# Mutating an antibody Fv against a LysR-type HTH protein

The target was an HTH lysR-type domain-containing protein from Chloroflexota.

Target sequence: MELRQLISFYHVARLRSVSKAARTLELGQPTVTTHLRKLEDEFDIVLFDRIKRPIQLTSEGSTLLELVTPVIQAVDTLKNPKRTTASAEDHS

Starting Fv, numbered sequentially along each chain: VH: EVKLVESGGGLVAPGGSLKLSCAASGFTVSTNNMSWVRQTPEKRLEWVAYINGILNLIYYPDTVKGRFTISRDNAKNTLYLQMSSLKSEDTAIYYCIRVGAPDQYWGQGTTLTVSS VL: DVLMTQTPLSLPVSLGDQASISCRSSQTLLDFYGDYRLEWYLQKPGQSPKLLIYRASNRYSGVPDRFSGSGSGTDFTLKISRVEAEDLGVYYCFQTLYFPRTFGGGTKLEIK

Predicted complex (target, then binder):
Amino acid sequence: MELRQLISFYHVARLRSVSKAARTLELGQPTVTTHLRKLEDEFDIVLFDRIKRPIQLTSEGSTLLELVTPVIQAVDTLKNPKRTTASAEDHS
Amino acid sequence: EVKLVESGGGLVAPGGSLKLSCAASGFTVSTNNMSWVRQTPEKRLEWVAYINGILNLIYYPDTVKGRFTISRDNAKNTLYLQMSSLKSEDTAIYYCIRVGAPDQYWGQGTTLTVSS
Amino acid sequence: DVLMTQTPLSLPVSLGDQASISCRSSQTLLDFYGDYRLEWYLQKPGQSPKLLIYRASNRYSGVPDRFSGSGSGTDFTLKISRVEAEDLGVYYCFQTLYFPRTFGGGTKLEIK
Repeated sequence: MELRQLISFYHVARLRSVSKAARTLELGQPTVTTHLRKLEDEFDIVLFDRIKRPIQLTSEGSTLLELVTPVIQAVDTLKNPKRTTASAEDHS
Repeated sequence: EVKLVESGGGLVAPGGSLKLSCAASGFTVSTNNMSWVRQTPEKRLEWVAYINGILNLIYYPDTVKGRFTISRDNAKNTLYLQMSSLKSEDTAIYYCIRVGAPDQYWGQGTTLTVSS
Repeated sequence: DVLMTQTPLSLPVSLGDQASISCRSSQTLLDFYGDYRLEWYLQKPGQSPKLLIYRASNRYSGVPDRFSGSGSGTDFTLKISRVEAEDLGVYYCFQTLYFPRTFGGGTKLEIK
């Protein structure tokens, strides 16, 4: 499991599109797909519903997204610590 | 090297209970995907329990749901299968598996016989 | 549940022959990435099952290249190009796309 794979998963899940995630990450679509496949192999689960349009998470995929979201947000905060000074959010 | 060693099989009367153990070495049970698969006397294979190590998702087929419980003890690095309300059709060799492709491992199996 | 049907139930062969084992699923095994979530296992006498093929066509580490998997949709085939004595045992297909994960009924490969 590598951070790049989690980042790819996060963006595909939120944008509901491999092509949009690839553009956002400045990656090829095959690279993004490879990241997702490696995550599925490591977690031994199916992350996306193959039938639905636009792309939808399985229940297992939704569980992973809940776990991954704070990791991605922490990385963003680490990269841009001053970006959040004016937009500090309430927490509960 | 990865090893899985099942134990705790035996002869049990219908309606009885038994707990199987699977001692693991060479990897951490708590962070790996683990399964139990059984093989009947007729040589049929049936998946009977699954635990996803990282997500803590647990699955059972309807044939054992409510009667079998997969669990683990991280301190002992051991996977368990608690079985209750046993039936004659539960008679089988039970295998412990670290799930994965390409890195999959099976134990040697332990035998449960349910007979009156 | 996905029903997995294997044919034949028993396959007698001479050493050196090609063997072909069929597996049919009651639903497509196609995943999001265009792969088929179908595995093949061999159980030799007195041993636990061992993985041979994953994702319908990929050989597991250490599996000889005389083993090949193919198929799509609901129909899958395992071929052994030249059967050796060490290939005796029962072959199972297994689907991993849906819970509950399900095995085929097995095919016994017998010499002679």

All structures here were predicted, and the binding outcomes were computed from them rather than measured.

## VH CDR-H1 and CDR-H2 around target F43 and D44

VH L55->A gave a far poorer predicted binder than the starting design. In CDR-H2, the leucine had rested against target F43 and L64, whereas the alanine mutant could not be placed on the target with confidence. A methyl group was probably too short to cover this hydrophobic patch. The starting design remained the incumbent.

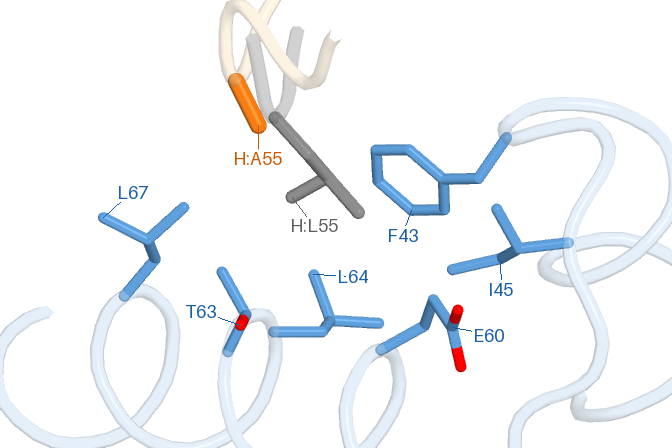
VH L55->A is overlaid on the earlier pose near target F43, I45 and L64, with the old side chain gray, the new one orange and target residues blue. These views use one predicted model apiece and draw its polar contacts as dashes; the discussion ignores those that don't recur across predictions.

VH N33->H made a better predicted binder and was carried forward. The CDR-H1 asparagine had hydrogen-bonded to the backbone of target E42 and lain against D44. Histidine kept these contacts and also reached target F43, through both packing and a backbone hydrogen bond. Its ring seemed to offer more surface without giving up polar bonding.

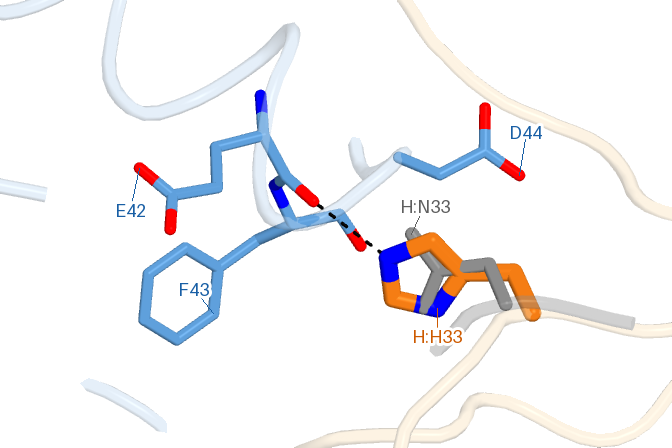
VH N33->H is shown beside target E42, F43 and D44.

With VH N52->D, the Fv became a much poorer predicted binder than the incumbent. The asparagine had formed a hydrogen bond to the backbone of target F43, and the mutant had no reliable pose. Aspartate is similar in size but lacks the amide donor, and its charge may also have been unwelcome near target D44.

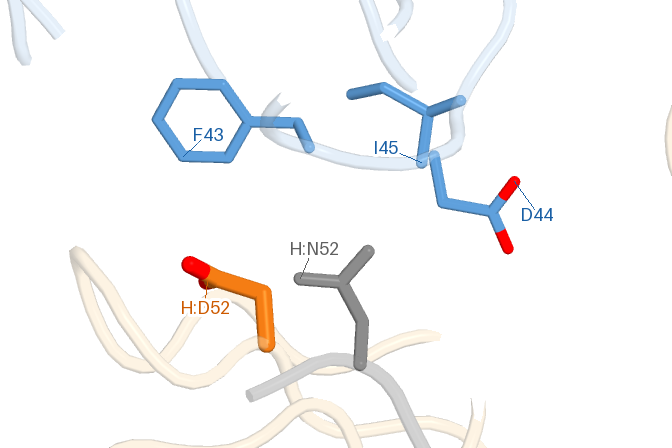
VH N52->D appears with target F43, D44 and I45.

Pairing VH Y50->F with VH L55->K produced a far poorer predicted binder. The tyrosine had hydrogen-bonded to the side chain and backbone of target D44, while the leucine lay against target F43 and I45 in the incumbent. No dependable pose emerged. Either removing the hydroxyl or putting a charge on a hydrophobic patch could have been responsible.

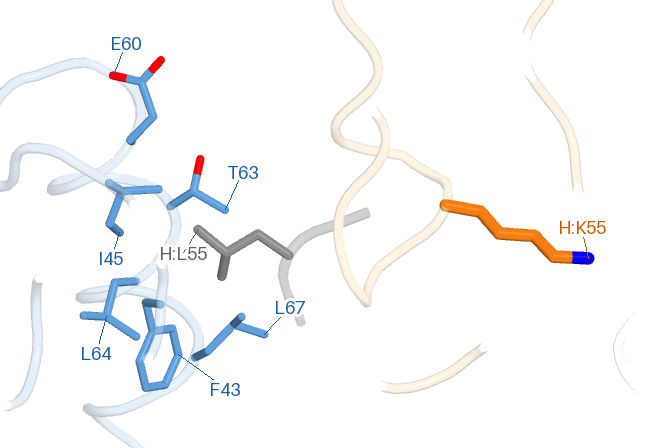
VH L55->K is superimposed on the earlier pose, among target F43, I45 and L64.

## VL contacts along target T33 to D41, and the adjoining VH site

The mutant carrying VH H33->M and VL R55->N was a much poorer predicted binder. Methionine still lay against target F43 and D44 but lost the hydrogen bonds to the E42 and F43 backbone. In CDR-L2, arginine had formed a salt bridge with target D41, despite sitting near the positive target R37, and asparagine made no lasting contact. The lost polar bonds apparently outweighed any relief from repulsion, although the mutations' effects could not be separated.

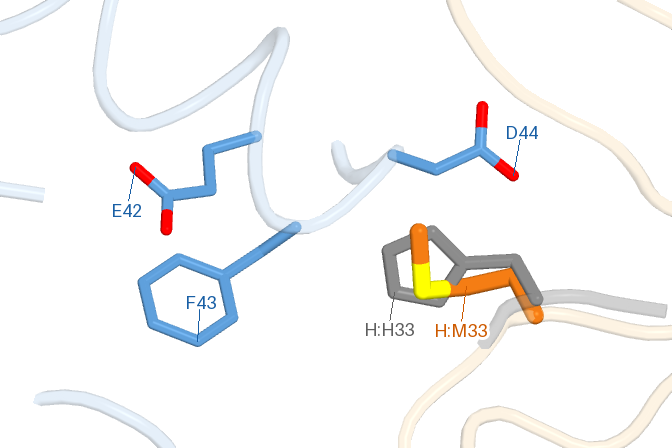
VH H33->M is drawn against target E42, F43 and D44.

VL D35->E together with VL R55->H yielded a poorer predicted binder. The original residues had formed salt bridges with target R37 and D41, respectively, and neither replacement held a steady contact. Glutamate kept the charge of aspartate, so geometry may have mattered too. New CDR-L1 contacts, including packing against target R50 and I51, did not compensate.

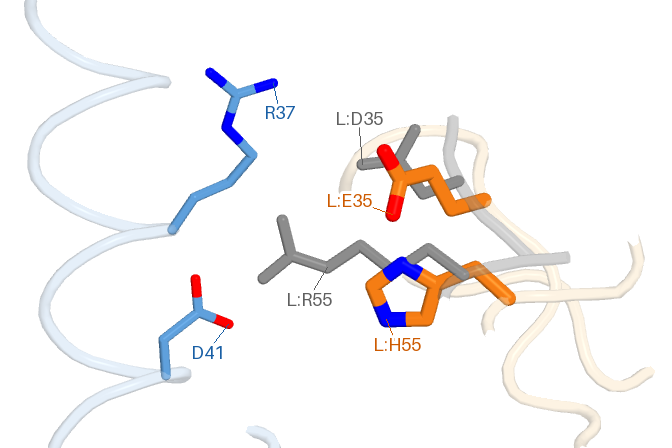
VL D35->E and VL R55->H are shown with target R37 and D41.

Combining VH I54->L with VL Y33->H gave a better predicted binder, which became the incumbent. Leucine lay against target E42 and F43, as isoleucine had. In CDR-L1, histidine reproduced the tyrosine's packing along target T33, L36, R37 and E40 and its hydrogen bond to E40. VL L30 gained contact with target R50, but such similar contacts did not clearly explain the improvement or show which mutation supplied it.

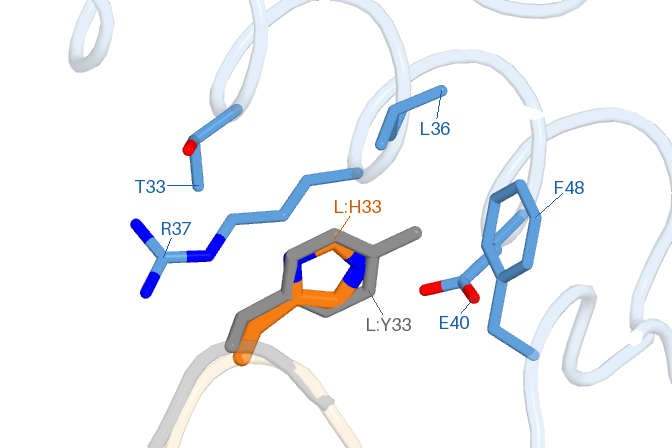
VL Y33->H is seen beside target T33, L36, R37 and E40.

## Target E42 to V46 and the neighbouring helix

A far poorer predicted binder resulted from VH H33->E plus VH Y50->H. VH H33 had bonded to the target E42 backbone and packed against F43 and D44, while VH Y50 had bonded to target D44. The mutant's placement was uncertain. Glutamate may have been repelled by this acidic stretch, and histidine may have fallen short of the tyrosine's reach.

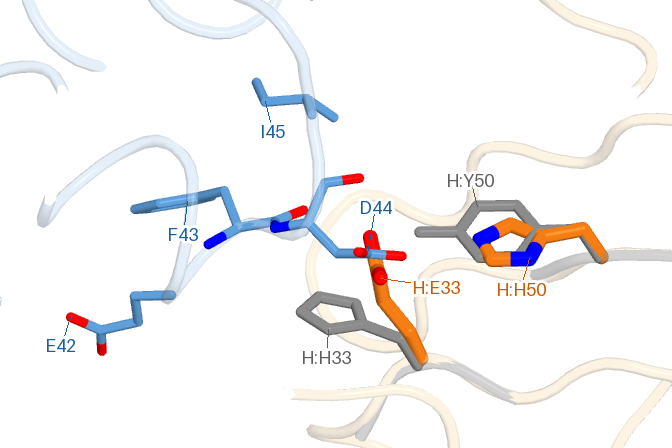
VH H33->E and VH Y50->H are overlaid on the earlier pose at target E42, F43, D44 and I45.

VH L55->D with VL L97->Y also made a far poorer predicted binder. In the incumbent, VH L55 nestled among target F43, I45, T63 and L64, and VL L97 in CDR-L3 met target V46. The mutant lacked a trustworthy pose. Burying aspartate in a mostly nonpolar site was a plausible cost, though the bulkier tyrosine could have contributed.

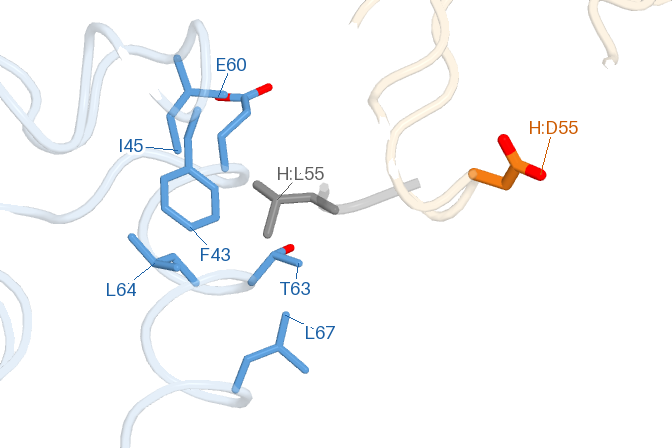
VH L55->D is laid onto the earlier pose near target F43, I45, T63 and L64.

The reversion VH H33->N left a much poorer predicted binder than the incumbent. Asparagine preserved the bond to the target E42 backbone and the contact with D44, but did not pack against F43. VH L54 also lost contact with target E42. Histidine had now outperformed asparagine in both directions as a lone mutation, suggesting that its reach to target F43 mattered.

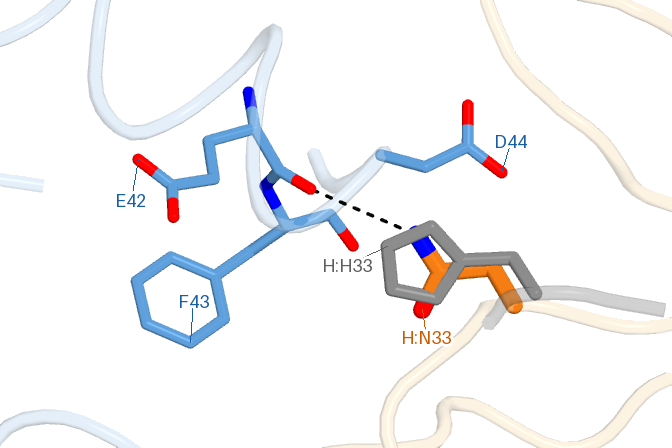
VH H33->N is pictured with target E42, F43 and D44.

VH L55->F and VL R37->F together gave a far poorer predicted binder. VH F55 touched target F43 and L67, giving up the leucine's contacts with I45, T63 and L64. In CDR-L1, the arginine's salt bridge to target E40 gave way to a glancing contact with target V46. Either a poorer hydrophobic fit or the missing charge pair could have explained the drop.

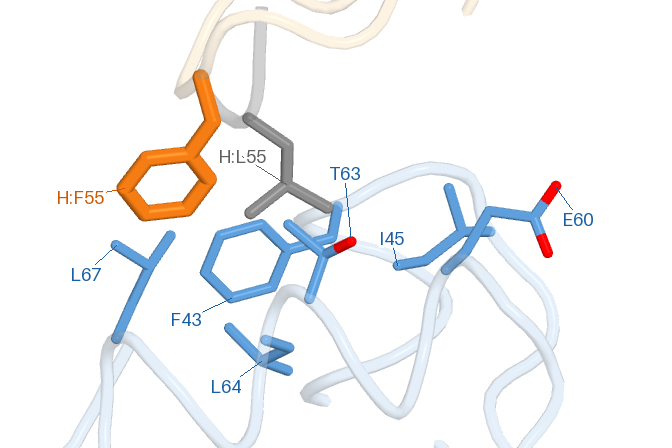
VH L55->F is shown among target F43, I45, T63, L64 and L67.

## VL CDR-L1 and VH position 54

Introducing VL L30->W and VL H33->Y led to a poorer predicted binder. Tryptophan lay against target R50 as leucine had, and tyrosine kept the histidine's helix contacts, including the hydrogen bond to target E40. VL F32 even gained contact with target R50, so the contacts left this decline unexplained.

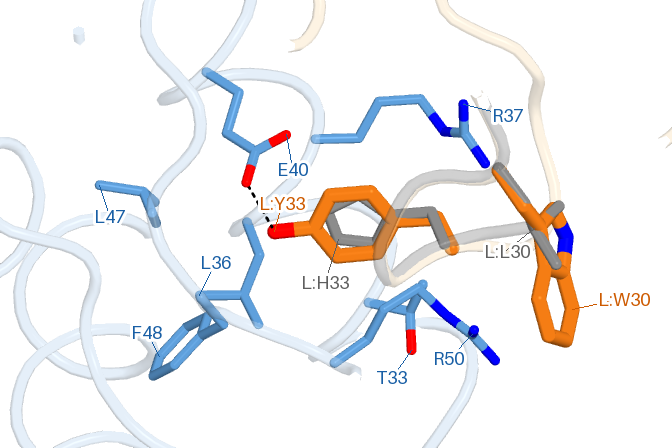
VL L30->W and VL H33->Y appear with target T33, L36, R37, E40 and R50.

The mutant with VH L54->D and VL H33->F was likewise a poorer predicted binder. Aspartate still touched target F43 but brought a negative charge close to target E42, where leucine had simply packed. Phenylalanine retained the contacts along the helix but could not hydrogen-bond to target E40. Packing at target I45 and R50 also disappeared. Both repulsion and the missing bond were plausible causes.

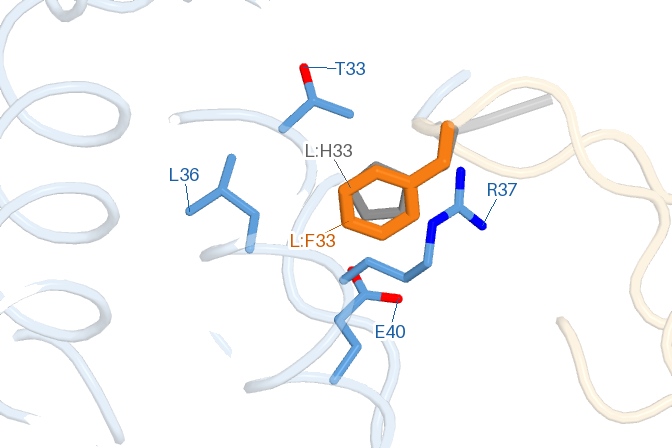
VL H33->F is drawn beside target T33, L36, R37 and E40.

## CDR-H2 and the CDR3 loops between target D44 and E60

VH Y59->F turned the incumbent into a much poorer predicted binder. The ring still lay against target E60, and now T63, but its hydrogen bond to E60 was gone. VH Y50 also lost its bonds to target D44 and bonded to the F43 backbone instead, while VH H33 stopped packing against target D44. The hydroxyl therefore seemed to help position the wider interface.

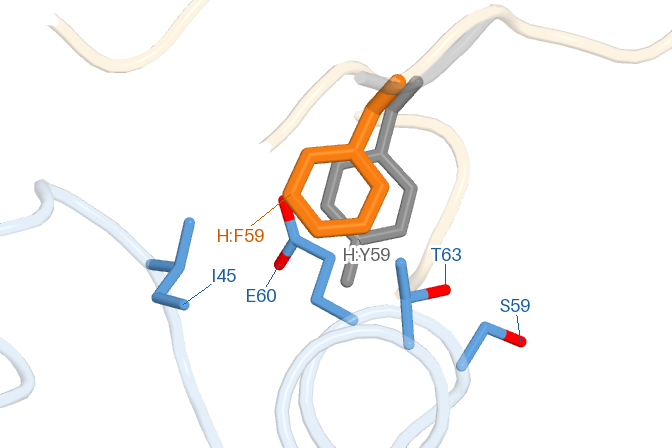
VH Y59->F is shown near target I45, E60 and T63, with the old binder laid onto the new pose.

VH Y50->E alongside VH Y59->R produced a far poorer predicted binder. Glutamate made no persistent contact where tyrosine had held target D44, perhaps because of their like charges. Arginine hydrogen-bonded to target S59 rather than pairing with E60, and VH H33 lost its hold on target E42 and F43. Placing a positive residue near an acid did not ensure a salt bridge.

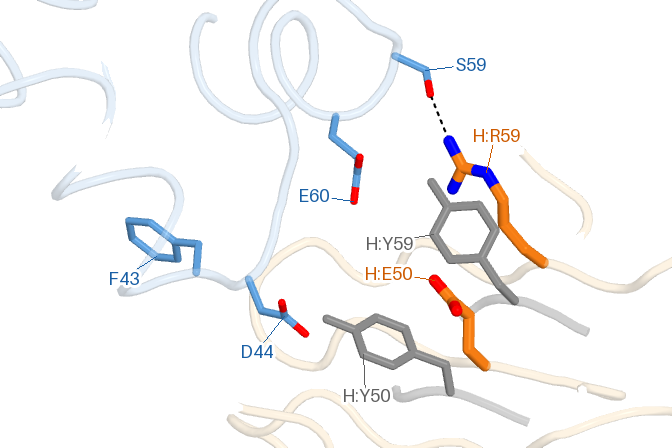
VH Y50->E and VH Y59->R are seen with target F43, D44, S59 and E60.

VH V99->K combined with VL F99->R made a better predicted binder, and both mutations were kept. In CDR-H3, lysine only grazed target D44, as valine had. In CDR-L3, phenylalanine had merely brushed target E60, whereas arginine formed a salt bridge with it and hydrogen-bonded to the target D44 backbone. VH A101 gained contact with target D41, while VH Y50 lost its backbone bond to target D44 and CDR-H2 lost some packing at target E60 and L64. The arginine offered the more visible explanation, but neither mutation was tested alone, and both added positive charge near an acidic surface.

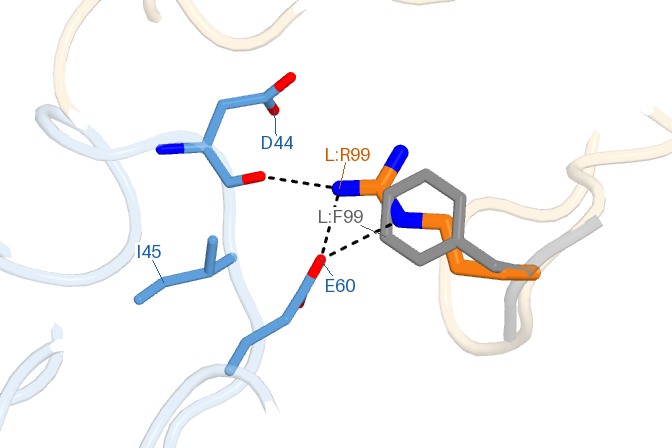
VL F99->R is pictured with target D44, I45 and E60.

## The whole interface

The best design carried VH N33->H, VH I54->L, VH V99->K, VL Y33->H and VL F99->R. It was a far better predicted binder than the starting Fv, and its interface was modelled with confidence.

Final Fv: VH: EVKLVESGGGLVAPGGSLKLSCAASGFTVSTNHMSWVRQTPEKRLEWVAYINGLLNLIYYPDTVKGRFTISRDNAKNTLYLQMSSLKSEDTAIYYCIRKGAPDQYWGQGTTLTVSS VL: DVLMTQTPLSLPVSLGDQASISCRSSQTLLDFHGDYRLEWYLQKPGQSPKLLIYRASNRYSGVPDRFSGSGSGTDFTLKISRVEAEDLGVYYCFQTLYRPRTFGGGTKLEIK

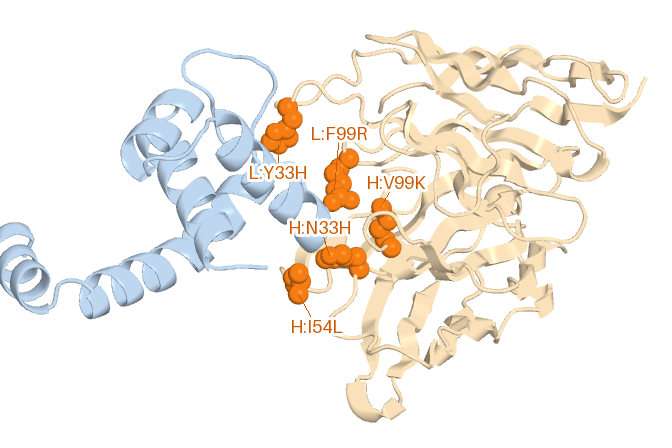
The final complex is shown with the target pale blue, the binder pale orange and side chains that differ from the start as orange spheres.

The predictions favored a binder that covered the hydrophobic patch at target F43 and I45 and made well-placed polar bonds around it. Single mutations gave the firmest evidence. They supported leucine at VH 55 for that patch, histidine at VH 33 for combined packing and backbone bonding, a neutral amide at VH 52, and a tyrosine hydroxyl at VH 59 for target E60.

Paired mutations gave more tentative support to VH Y50 at target D44, a nonpolar residue at VH 54, and histidine at VL 33 along the helix bearing target E40. They also favored complementary charges: VL D35, R37, R55 and R99 paired with target R37, E40, D41 and E60, respectively, with VH K99 accompanying the last. VL F32 on target V18, F48 and I55, and VL R101 on target D44, also belonged to the modelled interface but were never varied.

The predictions argued against shrinking or charging VH L55, bringing acidic side chains near target E42 to D44, and exchanging hydrogen-bonding or salt-bridging groups for hydrophobic bulk alone.